# Nanobody substitutions against the RseP PDZ domain

Target, the PDZ domain of *Escherichia coli* regulator of sigma-E protease RseP: VRPVVGEIAANSIAAEAQIAPGTELKAVDGIETPDWDAVRLQLVDKIGDESTTITVAPFGSDQRRDVKLDLRHWAFEPDKEDPVSSLGIRPRGP

Starting nanobody (VHH): QVQLQESGGGVVGPGGSLRLACAFSGRNFEYYTMAWFRQTPGEERDFVAAISNEGGDTSYGDFVEGRFTITRDNAKNTVNLQMNFLKPEDTADYYCAAKVSYQESPDYQYWGQGTQVTVSS

The predicted pose of the binder on its target:
Amino acid sequence: VRPVVGEIAANSIAAEAQIAPGTELKAVDGIETPDWDAVRLQLVDKIGDESTTITVAPFGSDQRRDVKLDLRHWAFEPDKEDPVSSLGIRPRGP
Amino acid sequence: QVQLQESGGGVVGPGGSLRLACAFSGRNFEYYTMAWFRQTPGEERDFVAAISNEGGDTSYGDFVEGRFTITRDNAKNTVNLQMNFLKPEDTADYYCAAKVSYQESPDYQYWGQGTQVTVSS
């Protein structure tokens, strides 16, 4: 399932980066993300970093753009929280 | 970024013991579920053991029958498999694997190159 955003939580890291519903996540720091598990894998690698760059394709567009996420206050508990939801992103359902 | 390197394989007689180690190179080891699998030529990989990212939950394949113990040390970025009472049917390549706990797929994402265990009669 392609990693398309369904909803964005207000005042979240994703909201601050201006990621919108309908956006597809194409890469994290240049590493291609063909599904949400690939997104999760790359996000775990960024724990402890101040920022990461996500390549996106907005809904209705073939153009890729890079957005920068500010991770300085990003935290979630292992085994208890989805790294994707901790950024304020709810995946679009099938 | 994540690399896994197994060690500790070798040749032992039936009833013997071996201790396998897996070194995790990379960041945020405590965010990964770790596992051991094994494979004989021409067969699919068999699940051996898994351990949660905090070490509180373990699981084992049925064939283990209480003979193997998986442990991890998050300070040292290592996973171990203590194998006791080895049988000829335990002969296989043993692989360390890692995955993030919150995945939709059950598949492991990172794999080591394997270490051979041979139990010869």
């Amino acid at each position: 399932v392609r990693p398309v955003v369904g909803e964005i939580a207000a005042n979240s890291i994703a909201a601050e980066a201006q990621i919108a519903p309908g956006t597809e996540l194409k890469a994290v720091d240049g590493i291609e993300t063909p599904d949400w598990d690939a997104v999760r894998l790359q996000l775990v690698d960024k724990i402890g970093d101040e920022s990461t760059t996500i390549t996106v394709a907005p809904f209705g567009s073939d153009q890729r753009r890079d957005v920068k996420l500010d991770l300085r206050h990003w935290a979630f508990e292992p085994d208890k929280e989805d790294p994707v939801s901790s950024l304020g992103i709810r995946p679009r359902g099938p | 970024q994540v690399q896994l390197q197994e060690s500790g394989g070798g040749v032992v007689g039936p009833g013997g013991s071996l201790r396998l180690a897996c070194a995790f190179s990379g960041r945020n080891f405590e965010y990964y579920t770790m596992a051991w699998f094994r494979q004989t030529p021409g067969e699919e990989r068999d699940f051996v053991a898994a351990i949660s990212n905090e070490g509180g939950d373990t699981s084992y394949g049925d064939f283990v029958e209480g003979r193997f113990t998986i442990t991890r040390d998050n300070a040292k970025n290592t996973v171990n498999l203590q194998m006791n009472f080895l049988k000829p049917e335990d002969t296989a390549d043993y692989y360390c694997a890692a995955k993030v706990s919150y995945q939709e797929s059950p598949d492991y994402q990172y794999w080591g190159q394997g270490t051979q265990v041979t139990v010869s009669s």

The site combined a helical face of the target (Asp37, Arg40, Leu41, Val44, Asp45) with the adjoining Ile47–Asp49 loop and the acidic stretch from Phe76 to Pro83. The nanobody approached it mainly through CDR1 and CDR3. Residues are numbered sequentially along each chain, not by an antibody scheme.

All structures and binding outcomes here are in silico predictions from a model, not measurements. Each design was built on and compared with the baseline, the best sequence up to that point. Substitutions always refer to the nanobody.

## CDR1 at the end of the target helix

With R27L, predicted affinity fell sharply. Arg27 had formed a salt bridge with target Asp49 and hydrogen bonds to the backbone of Asp45 and Ile47. Leucine can supply neither interaction, which probably explains why the model found no reliable binding position.

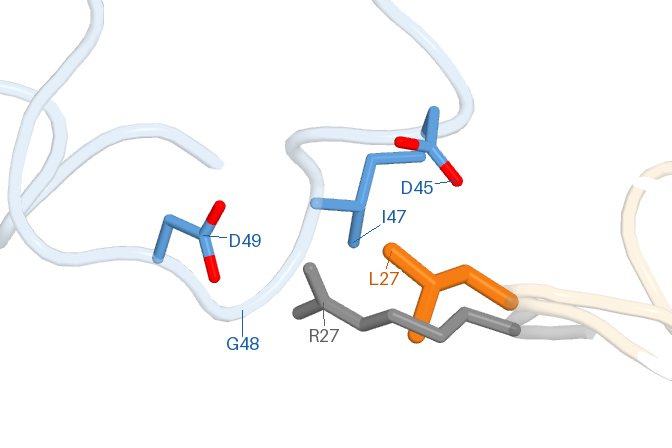
R27L laid onto the earlier design's pose near target Asp45, Ile47 and Asp49, with the old side chain gray, the new one orange and target residues blue. Each close-up shows one of several predicted models, with close polar atoms joined by dashes; the text follows the consensus of the predictions, so the two can differ.

The pair R27N and Y102I was predicted to be very harmful. Asparagine is polar but lacks arginine's reach and charge. In CDR3, Tyr102 had lain along target Asp79–Asp82 and hydrogen-bonded to that loop's backbone, and isoleucine has no ring or hydroxyl to do the same. The complex was too uncertain to separate these effects.

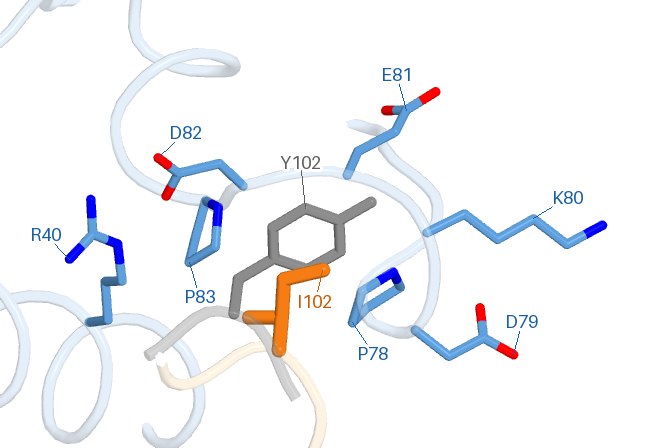
Y102I beside target Arg40 and Pro78–Pro83.

Combining Y32A with S105R gave a far lower predicted affinity. Alanine removed the ring that had rested on target Val44, while arginine added bulk where Ser105 had hydrogen-bonded through its backbone to Asp37. No dependable placement emerged, and either substitution could have been responsible.

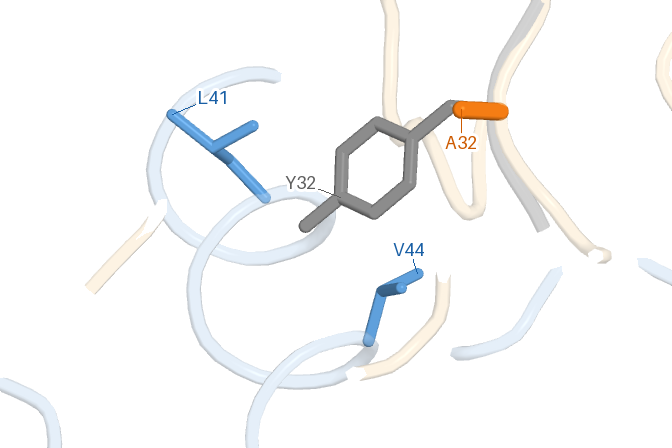
Y32A laid onto the earlier design's pose, near target Leu41 and Val44.

## CDR3 and CDR2 along the helix and acidic loop

V100I outperformed the baseline in silico. Valine had covered target Leu41 and Val44, and isoleucine kept both while extending to Arg40. The extra carbon probably filled space against the helix, although nanobody Tyr31 lost touch with Val44 and Phe76. V100I was carried forward.

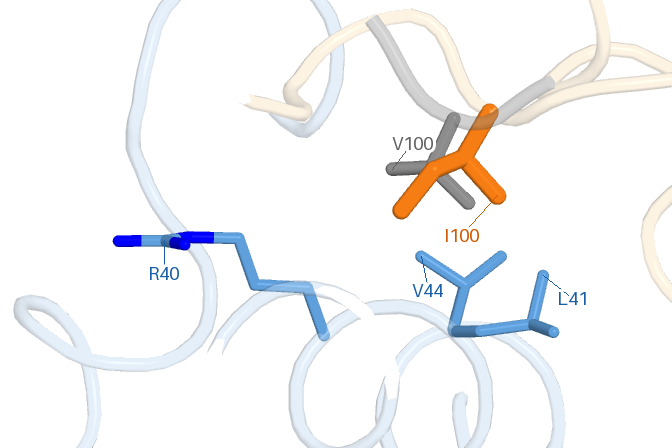
V100I against target Arg40, Leu41 and Val44.

Predicted affinity was lower with Q103A. Alanine still touched target Asp37, as glutamine had. Elsewhere, nanobody Tyr31 regained Val44 and Phe76, and Glu54 settled against the like-charged Asp79. These shifts did not clearly explain the decline, and Gln103 stayed.

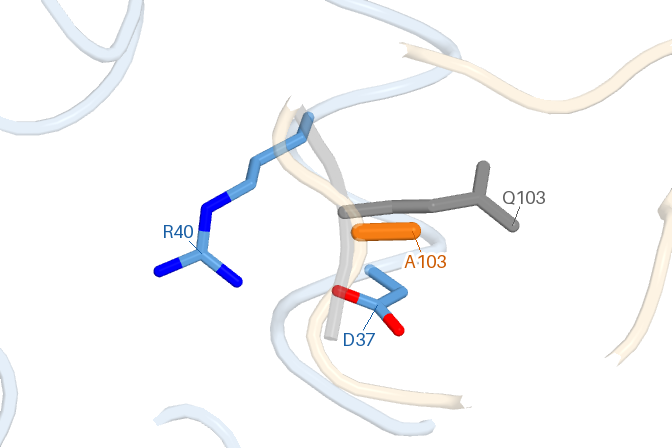
Q103A near target Asp37 and Arg40.

Together, T33I and Y102W were predicted to diminish binding. Position 33 made no stable contact with either side chain. In the baseline, Tyr102 lay against target Lys80–Pro83, whereas tryptophan reached Val44, Phe76, Pro78, Asp82 and Pro83 and hydrogen-bonded to the backbone of Pro78 and Glu81. That broader footprint offered no explanation for the loss, and the pair was dropped.

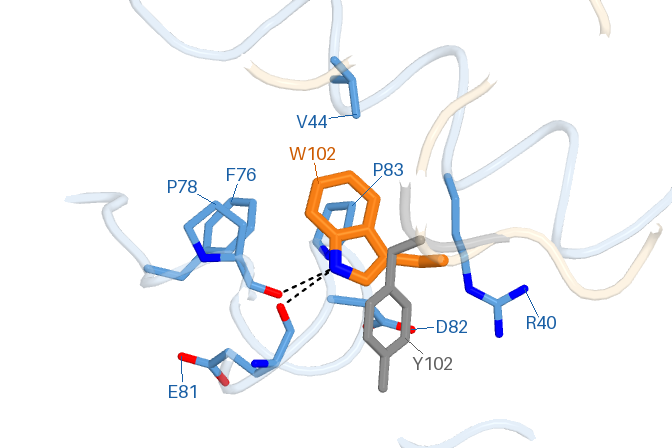
Y102W among target Val44, Phe76, Pro78 and Glu81–Pro83.

N53S with Y110S left predicted affinity about level. In CDR2, Asn53 had only grazed target Asp79, while serine hydrogen-bonded to it. Nanobody Tyr31 also gained contact with Val44 and Phe76. However, Ser110 gave up the tyrosine's contact with Leu41, and neighboring Gln109 left Leu41 too. Gains and losses may have cancelled, and the baseline was retained.

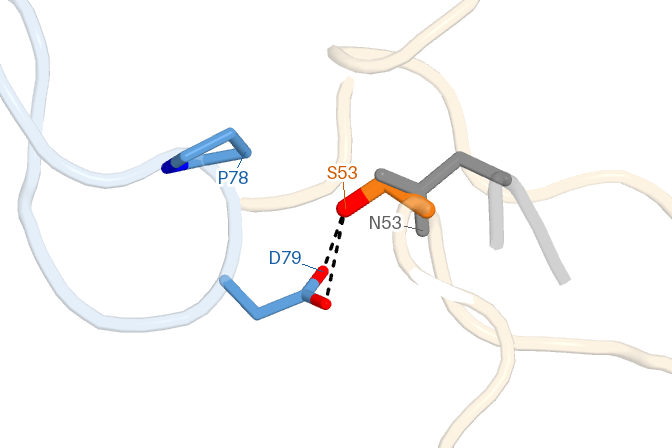
N53S next to target Pro78 and Asp79.

## The CDR1 tyrosines and the charged contacts

The Y31L design underperformed badly in silico. Tyr31 had spanned target Ile47 and Pro78, linking the two sides of the site. With leucine, the model could not place the nanobody convincingly, suggesting that hydrophobicity alone could not replace the long, flat ring.

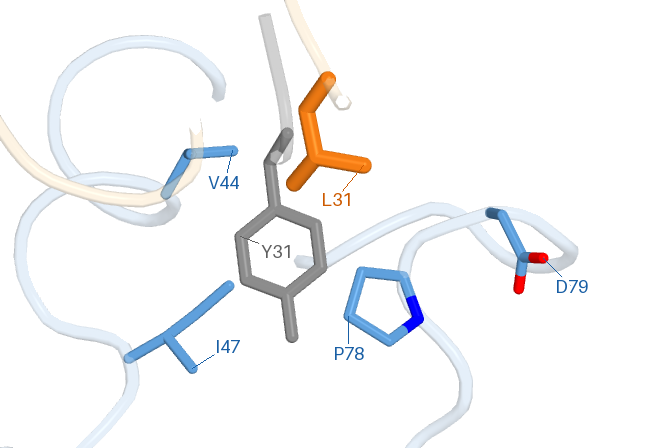
Y31L near target Val44, Ile47, Pro78 and Asp79.

Predicted affinity fell steeply when R27Q was paired with E104K. Glutamine could not preserve the salt bridge to target Asp49. Glu104 had sat close to the like-charged Asp37, which might seem to invite lysine, but it had also formed a salt bridge with Arg40, which lysine would repel. With both charge pairs removed and no trustworthy complex, their separate costs remained unknown.

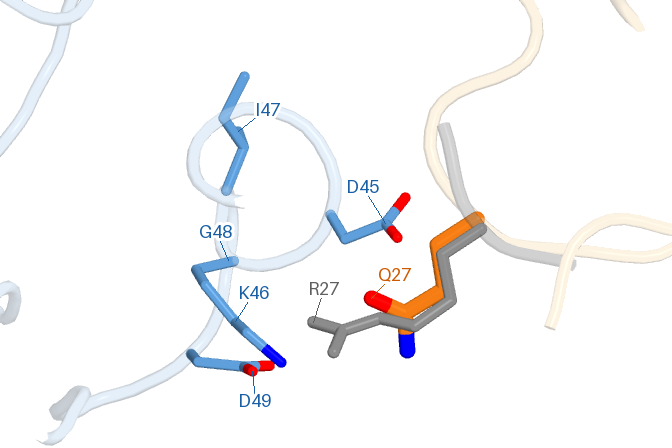
R27Q beside target Asp45–Asp49.

Y32M plus E104G was predicted to be strongly harmful. Methionine replaced the ring on target Val44 with a flexible chain. Glycine removed the salt bridge to Arg40 and may have loosened the backbone that bonded to Asp37. The binding position was unresolved, so these explanations remained tentative.

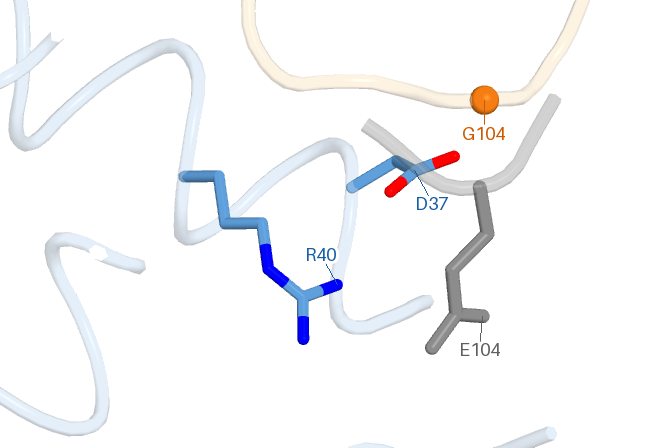
E104G laid onto the earlier design's pose, near target Asp37 and Arg40.

## CDR3 between the helix and the loop

S101I together with Y102W was predicted to boost binding, and both entered the baseline. Position 101 stayed peripheral, brushing target Pro78 instead of Asp79. Tryptophan again spread across Val44, Phe76, Pro78, Asp82 and Pro83 and bonded to the backbone of Pro78 and Glu81, while its own backbone bonded to Arg40. Nanobody Tyr31 returned to Val44, Glu104 nestled against Arg40, and Glu54 no longer sat near the like-charged Asp79.

Because Y102W had lowered predicted affinity alongside T33I, its partner evidently mattered. Ile101 may have supported the loop, or Ile33 may have disturbed it, but neither was tested alone.

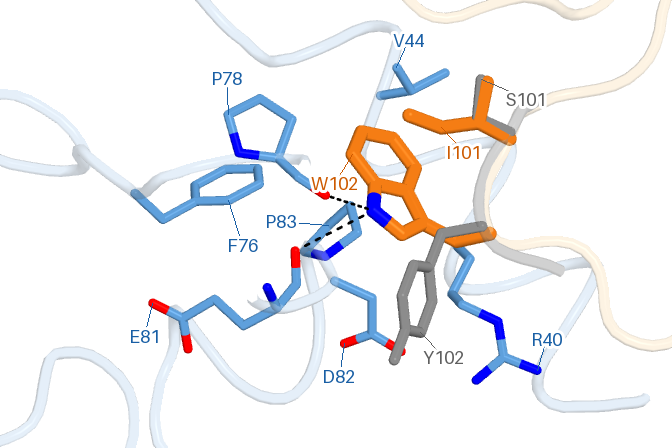
Y102W and S101I with target Arg40, Val44, Phe76, Pro78 and Glu81–Pro83.

## Around Val44, Ile47 and Asp37

Y32H lowered predicted affinity. The smaller, more polar histidine only skimmed target Val44, where tyrosine had sat firmly. Nanobody Asn28 moved against Val44 but lost its hydrogen bond to the Ile47 backbone, and Tyr31 left Val44. Tyr32 therefore seemed to help position its CDR1 neighbors.

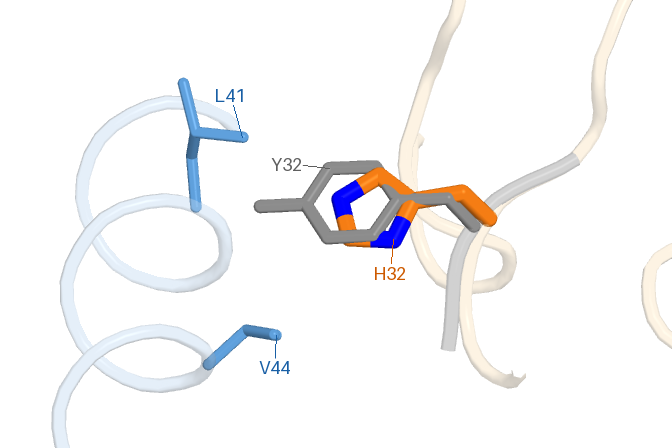
Y32H near target Leu41 and Val44.

A design carrying N28M and Q103N fell far below the baseline in predicted affinity. Asn28 had hydrogen-bonded to the backbone of target Val44 and Ile47, a job methionine's side chain is poorly suited to. Asparagine at 103 shortened the residue touching Asp37. The model settled on no credible arrangement, and neither substitution could be singled out.

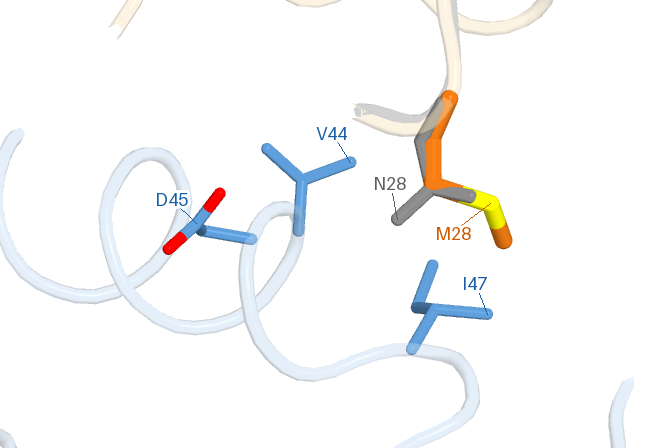
N28M laid onto the earlier design's pose, beside target Val44, Asp45 and Ile47.

Y31T was predicted to diminish binding greatly. Tyrosine had covered target Val44, Ile47 and Pro78, but threonine scarcely reached Val44, and nanobody Asn28 lost its bond to the Ile47 backbone. As with leucine, a shorter, non-aromatic side chain appeared unable to span this surface.

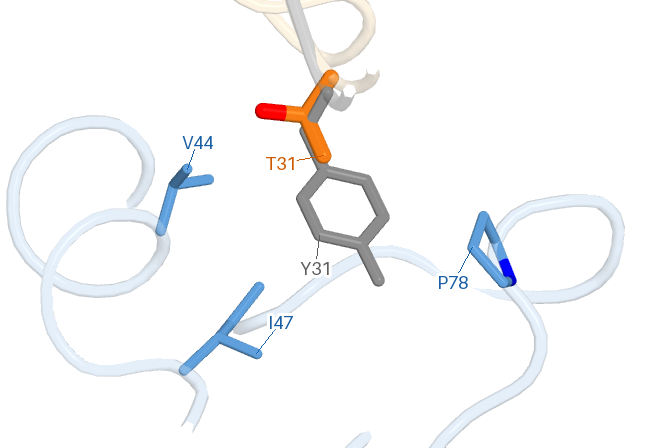
Y31T facing target Val44, Ile47 and Pro78.

S105N was predicted to be harmless, though no improvement. The hydrogen bond to target Asp37 came from the nanobody backbone and survived the exchange, which probably explains the tolerance. Nanobody Tyr32 gained contact with Leu41, but the baseline kept Ser105.

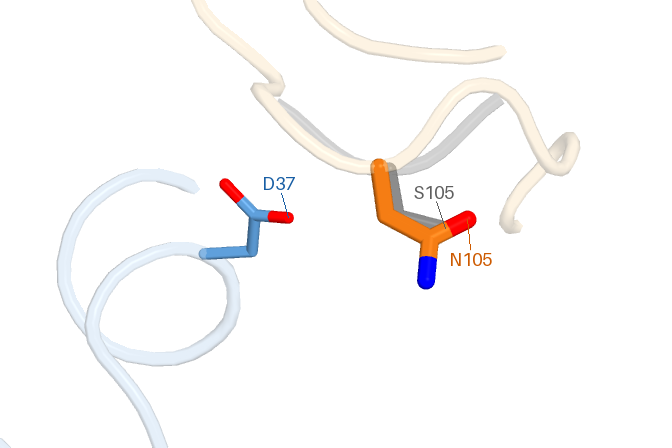
S105N beside target Asp37.

With N28R and Y32L, predicted affinity was much lower. Arg28 lay against target Val44 and Ile47 and kept the hydrogen bond to the Ile47 backbone, but lost the one to Val44. Leu32 made no stable contact in place of the tyrosine. Nanobody Arg27 gained contact with Asp45, apparently too little to offset the weaker hold on Val44.

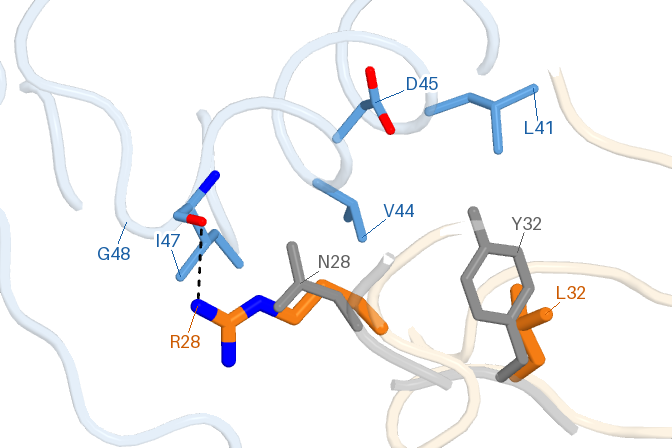
N28R and Y32L near target Leu41, Val44, Asp45 and Ile47.

The combination of Y31R and S105R underperformed by a wide margin in silico and yielded no reliable complex. Arginine at 31 put a charge where the ring had covered nonpolar target Val44, Ile47 and Pro78. The earlier Tyr31 results suggested that this could suffice, though Arg105 may also have disturbed the backbone bond to Asp37.

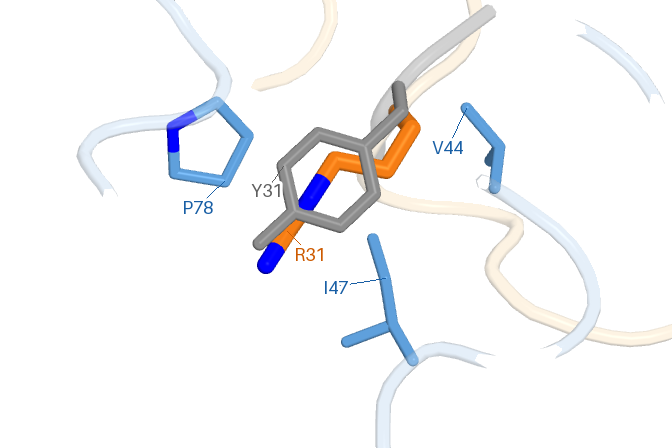
Y31R near target Val44, Ile47 and Pro78.

## CDR3 over Leu41

Predicted affinity rose with Q103A and Y110L, and both were kept. Ala103 only brushed target Asp37, while Leu110 preserved the tyrosine's contact with Leu41. Nanobody Tyr32 also reached Leu41, and Gln109 gained a hydrogen bond to the Asp37 backbone. The smaller side chains may have let the nanobody sit closer to the helix. Q103A alone had been unfavorable, which pointed toward Y110L, but that comparison involved an earlier baseline.

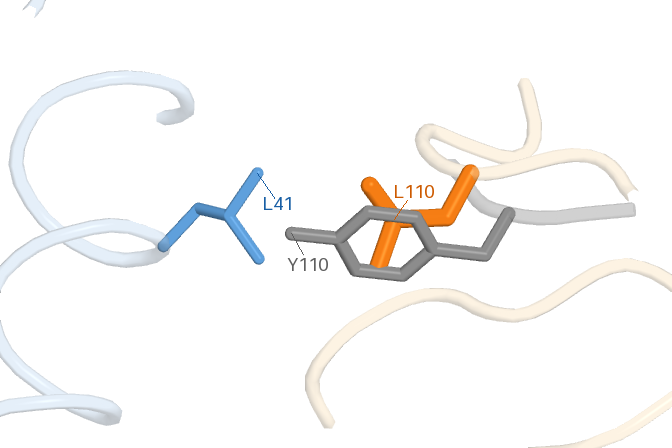
Y110L against target Leu41.

## What the predictions favor at this site

The best design carried V100I, S101I, Y102W, Q103A and Y110L. Its interface was modelled with confidence, and its predicted affinity was far higher than the starting nanobody's.

Final nanobody: QVQLQESGGGVVGPGGSLRLACAFSGRNFEYYTMAWFRQTPGEERDFVAAISNEGGDTSYGDFVEGRFTITRDNAKNTVNLQMNFLKPEDTADYYCAAKIIWAESPDYQLWGQGTQVTVSS

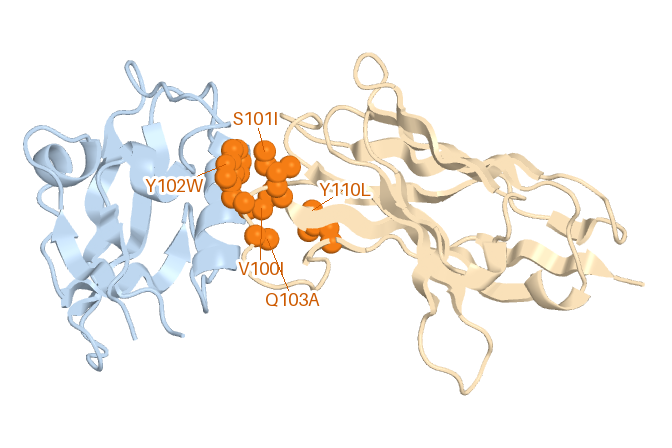
The whole final complex, with the target pale blue, the nanobody pale orange and side chains that differ from the start as orange spheres.

In CDR1, the predictions favored a long cation at 27 for target Asp49 and the nearby backbone, a large aromatic at 31 across Val44, Ile47 and Pro78, and tyrosine at 32 over Leu41 and Val44. Asn28 supplied hydrogen bonds to the target backbone, although it was only replaced in paired designs.

In CDR3, they favored nonpolar cover for the target helix, with isoleucine at 100 and, alongside Ala103, leucine at 110. Tryptophan at 102, accompanied by Ile101, bridged the helix and the Phe76–Pro83 stretch. Glu104 complemented target Arg40, with support again limited to paired designs, while position 105 accepted either serine or asparagine.

The designs predicted to bind worst had removed Arg27, replaced Asn28, given up a CDR1 aromatic ring or lost Glu104. The predictions thus argued against disturbing those positions, and favored refining the hydrophobic fit of CDR3 around them.